# Side-chain replacements in a minibinder against ThiS

The target is the bacterial thiamine biosynthesis protein ThiS.

Target sequence: MKILLNGVEKSFDFDSITIKDLTTLISIDRETIVAELNGEIVASEEFGNVTIKDGDKLELIRFVGGG

Starting binder: DLGAELSFLTRRQRNFLLRYARRMTEKFAEKKLREGEEFGRGNIEELKEEFVREFRRSFPHIATEEIVRGAVRELERAAEEYLRQ

Computed backbone of the complex, before any changes:
């Protein structure tokens, strides 16, 4: 699988993955991010249900909470 | 220095909030029109209340007071933009 992740091409040995599992694989704290897949905003509760496939564009945007 | 000016997390945060705000404004305006109502300045407070509820529901993990206030500022800009067309 090859995707654009935050504008950078990334290659993986599998054909597809959920957003949830990808964030675990690359050690990103899901508690701090929002996601857009192919220009569509994905709610955090959908991370386990939304699948990334070859050729997809994924934007992971970190929000730093200040309080 | 281009790297310092292109702190992509900050710009991407603002761009995300504006895109979300534009979508929510359009959705709210379409709903008002389907109900046979006008969308105008008299609806801005209702729009803000609905936006905050949906933002906190969709992104509970980032909905601090500071981020919610920033999102509401982007919503006000999106609503003004919509009303000018």
């Amino acid at each position: 699988m090859k995707i654009l992740l935050n504008g950078v091409e990334k290659s993986f040995d599998f054909d597809s993955i959920t957003i949830k599992d990808l964030t675990t694989l690359i050690s990103i704290d899901r508690e701090t991010i929002v996601a857009e897949l192919n220009g569509e905003i994905v709610a955090s509760e959908e991370f386990g249900n939304v699948t990334i496939k070859d050729g997809d564009k994924l934007e992971l945007i970190r929000f730093v909470g200040g309080g | 220095d281009l790297g310092a000016e292109l702190s992509f997390l900050t710009r991407r945060q603002r761009n995300f909030l504006l895109r979300y705000a534009r979508r929510m404004t359009e959705k709210f305006a379409e709903k008002k029109l389907r109900e046979g109502e006008e969308f105008g300045r008299g609806n801005i407070e209702e729009l803000k209340e609905e936006f905050v509820r949906e933002f906190r529901r969709s992104f509970p993990h980032i909905a601090t007071e500071e981020i919610v206030r920033g999102a509401v500022r982007e919503l006000e800009r999106a609503a003004e933009e919509y009303l000018r067309q």

All structures and outcomes here come from computational prediction, and none is measured.

## Trial 1: Q13D and R19Q

Looking at Q13D with R19Q, the predicted binding verdict is unfavorable. Both replacements make the binder's second helix more negative. Neither the starting design nor the variant settles into a reliable pose, so contacts cannot explain the loss. The starting design remains the baseline.

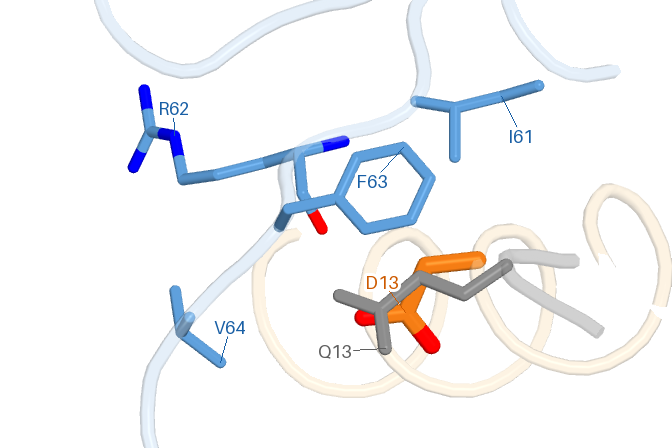
Q13D near target Ile61, Arg62, Phe63 and Val64, with the old side chain gray, the new one orange and target residues blue. In every panel, a dashed line is a polar contact in that particular model; a bond that most other predictions lack is treated as absent in the text.

## Trial 2: F16H and H61E

With F16H and H61E, the binder is predicted to hold the target less firmly. A hydrophobic ring on the second helix becomes polar, and a loop gains an acid. The pose is still too uncertain to interpret, and both replacements are dropped.

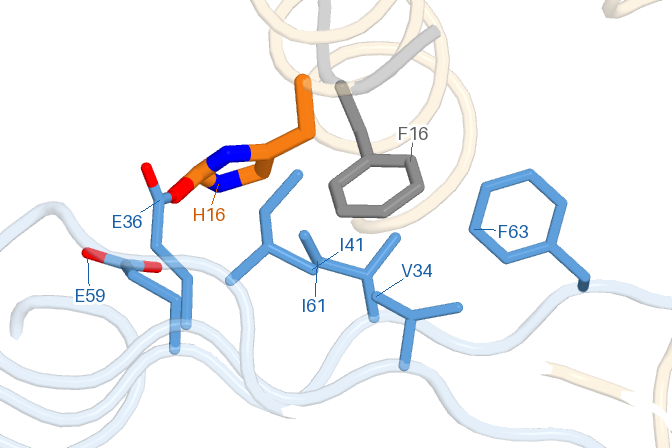
F16H near target Val34, Glu36, Ile41, Glu59, Ile61 and Phe63.

## Trial 3: S58A and I67V

Set against the baseline, S58A with I67V is computed to be about equivalent. A pose does emerge, in which Val67 on the binder's fourth helix rests against target Phe63, while Ala58 on the third finds no consistent partner. The pair is not kept.

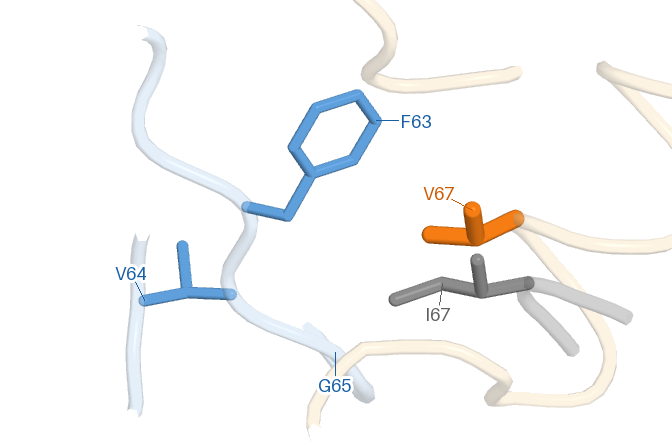
I67V near target Phe63, Val64 and Gly65.

## Trial 4: Y20F

Predicted binding by the Y20F variant surpasses that of the baseline. The replacement removes only a hydroxyl from the second helix, and where the baseline has no dependable pose, binder Phe20 now packs against target Ile41. A plain ring probably suits this aliphatic neighbor because it has no polar group to strip of water. Y20F enters the baseline.

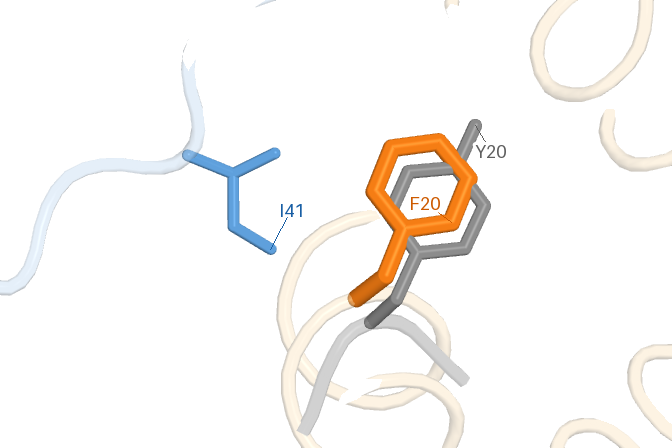
Y20F beside target Ile41.

## Trial 5: R19K and S58A

Think of R19K with S58A as a large upgrade to predicted binding. Binder Arg19 forms a salt bridge with target Glu36. Lys19 keeps it, packs against target Glu36 and Ile41, and hydrogen-bonds to the backbone of target Gly39. Its slender chain may fit this surface better than a broad guanidinium group.

Binder Ala58, like the serine before it, touches target Ala43 and hydrogen-bonds through its backbone to target Ser44. Elsewhere, binder Phe16 loses touch with target Ile61. The new contacts point toward the lysine, but neither replacement is tested alone. Both are carried forward.

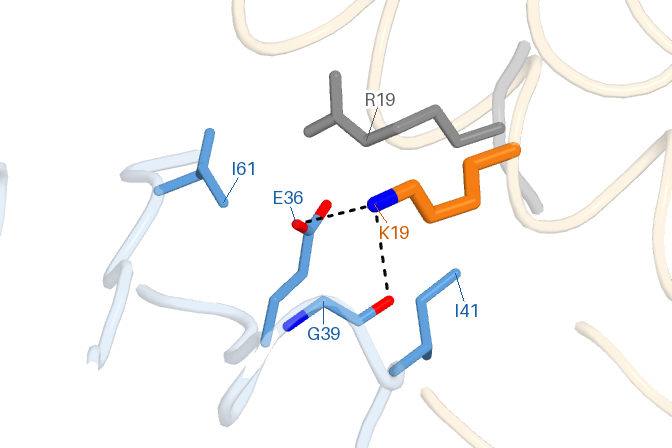
R19K near target Glu36, Gly39, Ile41 and Ile61.

## Trial 6: G70A and A79V

Computationally, the binder carrying G70A and A79V binds favorably compared with the baseline. Both positions lie on the fourth helix and have no lasting contact with the target before or after. Alanine favors a helix more than glycine does, so a steadier fold is one possible cause. Both replacements are kept.

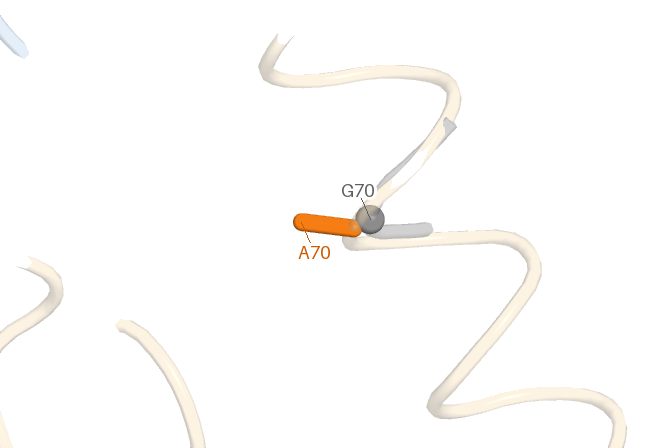
G70A, with no target residue close enough to draw.

## Trial 7: K19R and H61N

For K19R with H61N, the predicted verdict on binding is unfavorable. Binder Arg19 retains the salt bridge to target Glu36 but gives up the lysine's packing and its bond to target Gly39.

In the binder's loop, His61 lies against target Glu31 and hydrogen-bonds to target Ser44 and the Ile33 backbone. Asn61 preserves all of this and adds a bond to the backbone of target Arg30. Binder Arg12 also slips off target Ile61. The losses around position 19 seem the likelier cause, though the asparagine may contribute. The baseline stands.

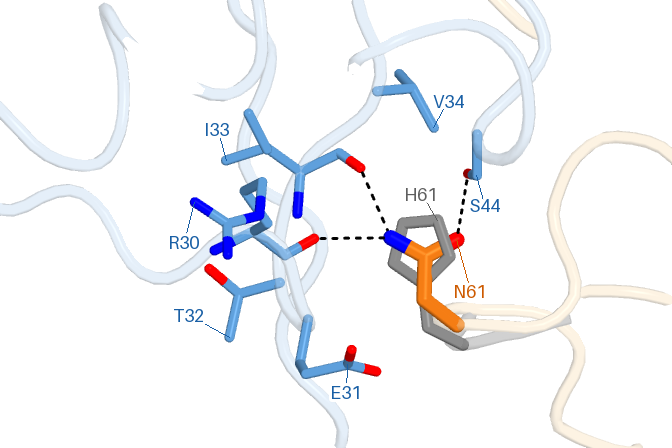
H61N near target Arg30, Glu31, Thr32, Ile33, Val34 and Ser44.

## Trial 8: E49R

With E49R, the modelled binder holds the target about as firmly as before. Neither side chain at this third-helix position engages the target, which probably explains why reversing the charge matters so little. The binder keeps Glu49.

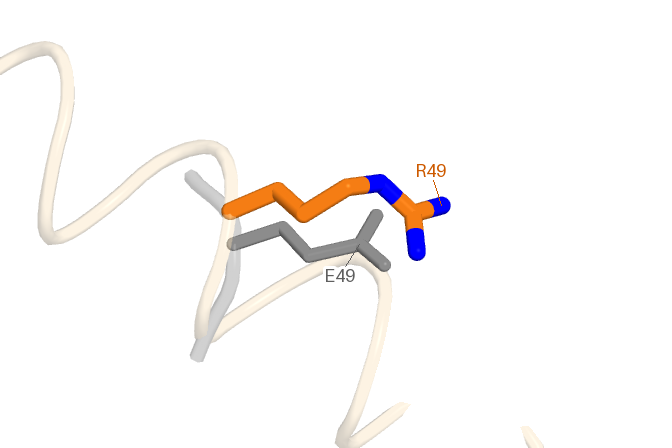
E49R, with no target residue close enough to draw.

## Trial 9: F16I and F59E

Against the baseline, F16I with F59E is predicted to be far weaker. Binder Phe16 spans target Val34, Glu36, Ile41, Ile61 and Phe63, while the loop residue Phe59 covers target Val34 and Ile41. With both rings gone, no reliable pose remains. Isoleucine has less reach and glutamate brings charge to a greasy patch, so either could be responsible. Neither is kept.

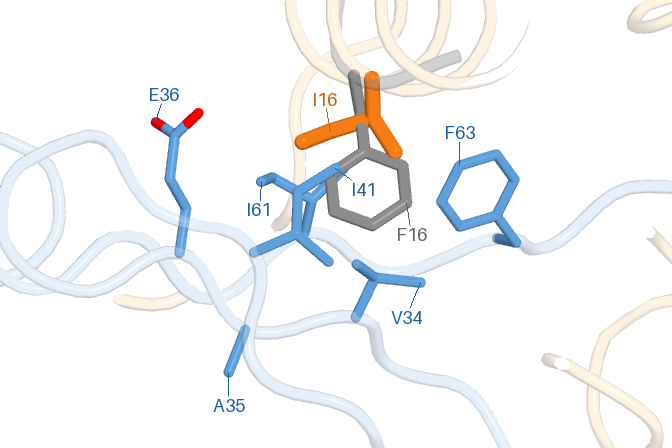
F16I near target Val34, Ala35, Glu36, Ile41, Ile61 and Phe63.

## Trial 10: R12Q and H61M

Expected binding by the variant with R12Q and H61M trails that of the baseline. From the second helix, binder Arg12 forms a salt bridge with target Glu59, hydrogen-bonds to target Asn6 and the Leu60 backbone, and packs against target Ile61. Neutral Gln12 retains only the packing. Binder Met61 likewise stays against target Glu31 but loses the histidine's hydrogen bonds. Polar contacts appear to matter at one or both sites, and the pair is discarded.

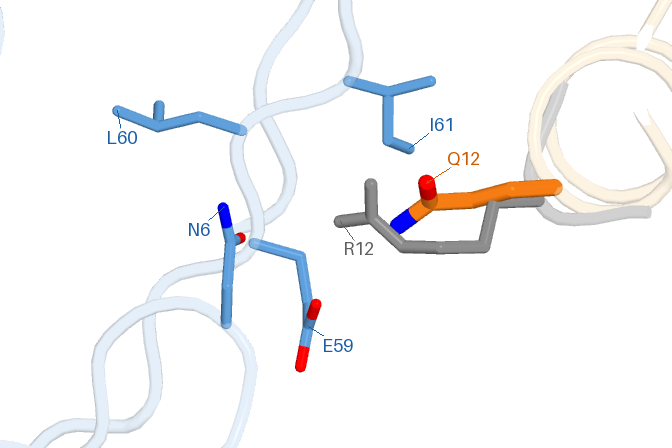
R12Q near target Asn6, Glu59, Leu60 and Ile61.

## Trial 11: F16M

F16M amounts to a large downgrade in predicted binding. Binder Met16 still reaches target Val34, Ile41, Ile61 and Phe63, but not Glu36. Other binder residues loosen too: Arg12 and Lys19 lose their bonds to the target backbone, and Ile62 leaves target Val34.

This single replacement shows that hydrophobicity alone is not enough in the model. A flat, rigid ring probably fills the site and steadies its neighbors in a way that a flexible chain cannot. Phe16 stays.

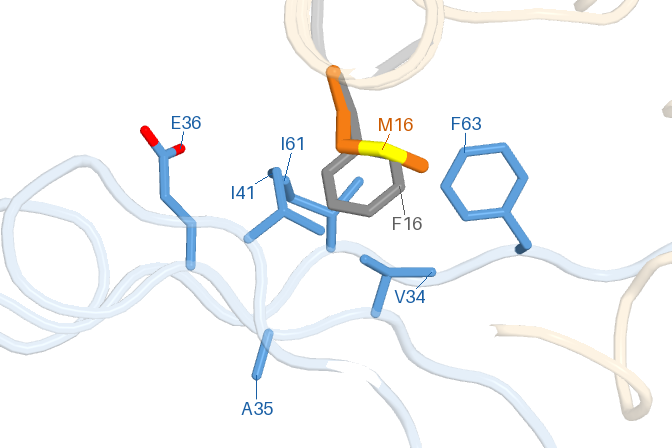
F16M near target Val34, Ala35, Glu36, Ile41, Ile61 and Phe63.

## Trial 12: F20M and I62V

In the computation, the binder carrying F20M and I62V compares unfavorably with the baseline. Binder Met20 still meets target Ile41. In the loop, Val62 keeps the isoleucine's contacts with target Val34 and Phe63 and adds Thr32 and Ile33.

The surroundings shift as well. Binder Phe59 gains target Val42 and Ala43, and binder Arg12 packs against target Asn6. However, binder Arg12 and Lys19 lose their bonds to the target backbone, and binder Phe16 leaves target Glu36. The added contacts apparently do not make up for the altered fit, and the baseline is unchanged.

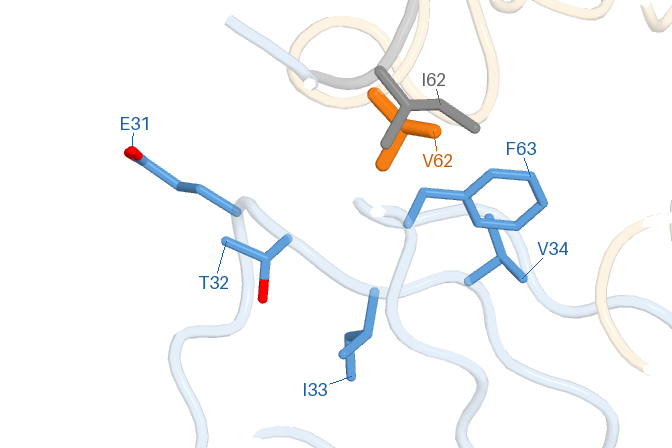
I62V near target Glu31, Thr32, Ile33, Val34 and Phe63.

## Trial 13: D1S and E74L

Looking at D1S with E74L, the computed binding verdict is favorable. The binder loses an acid at its N terminus and another on its fourth helix. Neither position makes sustained contact with the target in either design, so the contacts leave the gain unexplained. Both replacements join the baseline.

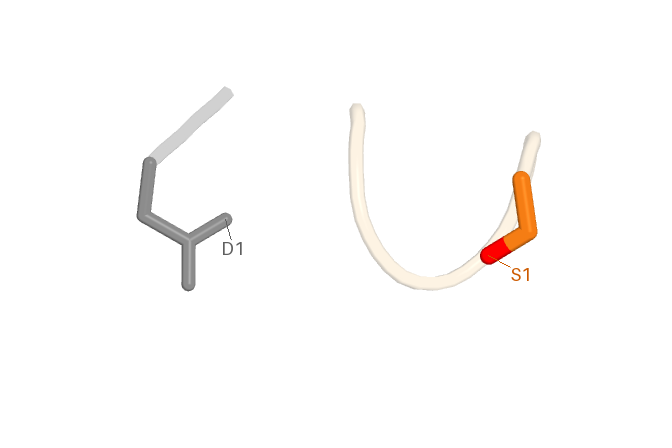
D1S, with the old binder laid onto the new pose and no target residue close enough to draw.

## Trial 14: R12I and K19R

With R12I and K19R, the binder is expected to hold the target far less firmly. Binder Ile12 still touches target Ile61 but cannot pair with target Glu59 or hydrogen-bond to Asn6. Binder Arg19 again keeps only its salt bridge to target Glu36. The combined loss of polar anchoring and close packing plausibly accounts for the drop, and neither replacement is retained.

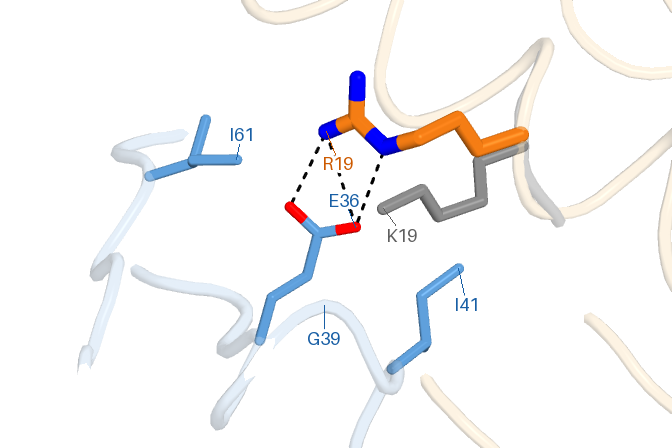
K19R near target Glu36, Gly39, Ile41 and Ile61.

## Trial 15: A58L and H61L

Compared with the baseline, A58L with H61L is modelled as far weaker. Binder Leu58 makes the same contacts as alanine, so its bulk gains no new partner. Binder Leu61 lies against target Glu31 but, like methionine, loses the hydrogen bonds to target Ile33 and Ser44. That loss is the visible explanation, though crowding at position 58 may also play a part. Both are dropped.

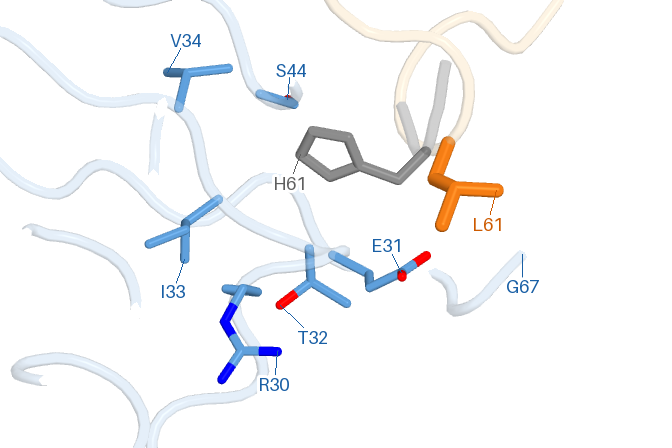
H61L near target Arg30, Glu31, Thr32, Ile33, Val34, Ser44 and Gly67.

## Trial 16: K19H

Predicted binding by the K19H variant resembles that of the baseline. Binder His19 trades the salt bridge with target Glu36 for a hydrogen bond and loses the bond to target Gly39, yet still packs against target Ile41. Neither the charge nor the backbone bond therefore seems essential. What lysine and histidine share, and arginine lacks here, is contact with target Ile41. Lys19 stays.

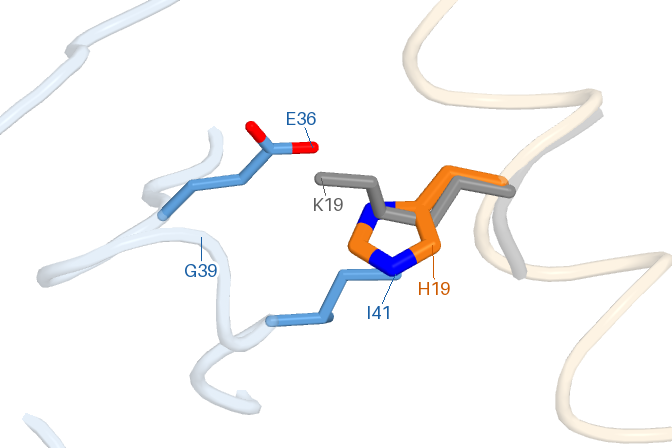
K19H near target Glu36, Gly39 and Ile41.

## Trial 17: Q13Y and F59Y

Think of Q13Y with F59Y as a large downgrade to predicted binding. In the baseline, binder Gln13 hydrogen-bonds to the backbone of target Arg62 and lies against target Phe63, while binder Phe59 covers target Val34 and Ile41. The variant has no trustworthy pose. Tyrosine may be too bulky at position 13, or its hydroxyl may be unwelcome at 59. Neither is adopted.

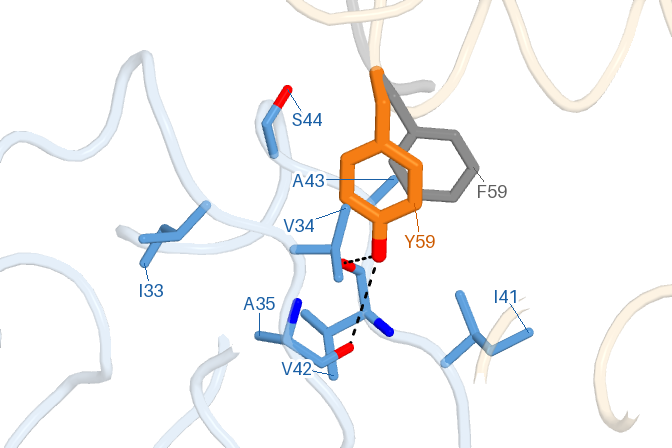
F59Y near target Ile33, Val34, Ala35, Ile41, Val42, Ala43 and Ser44.

## The final design

The best design is the baseline set in trial 13, carrying D1S, R19K, Y20F, S58A, G70A, E74L and A79V. Its predicted binding is far better than that of the starting design, and its interface is modelled with confidence.

Final binder: SLGAELSFLTRRQRNFLLKFARRMTEKFAEKKLREGEEFGRGNIEELKEEFVREFRRAFPHIATEEIVRAAVRLLERAVEEYLRQ

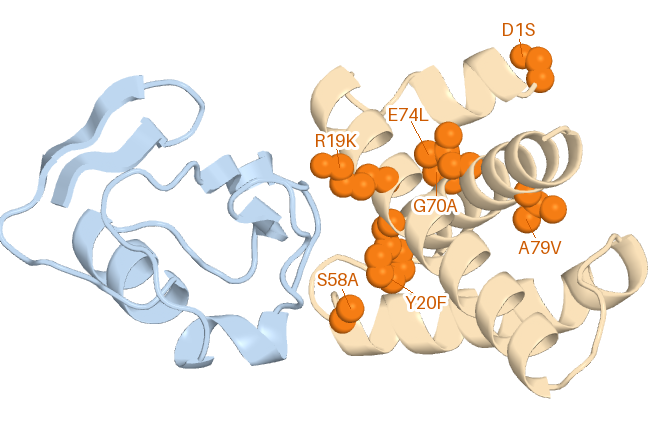
The final complex, with the target pale blue, the binder pale orange and side chains that differ from the start as orange spheres.

## What ThiS wants from a binder

The predictions favor hydrophobic cover over target Val34, Ile41, Ile61 and Phe63. Phenylalanine at binder position 16 is central, and at position 20 it outperforms tyrosine. Binder Phe59, Leu17, Ile62 and Ile67 complete the cover.

Around this patch, the predictions favor well-fitted polar residues. Binder Arg12 pairs with target Glu59, Gln13 bonds to the target Arg62 backbone, and His61 bonds to target Ile33 and Ser44. Binder position 19 suits lysine or histidine, which reach both Glu36 and Ile41 on the target. Alanine suffices at binder position 58, whose hydrogen bonding to target Ser44 runs through the backbone.

The clearest thing to avoid is exchanging the ring of binder Phe16 for a flexible chain. Paired replacements also argue, less directly, against removing the charge at binder position 12, returning arginine to 19, adding polarity at 59 or placing an aliphatic side chain at 61. Binder positions outside the interface still deserve attention, since changes there can improve predicted binding without touching the target.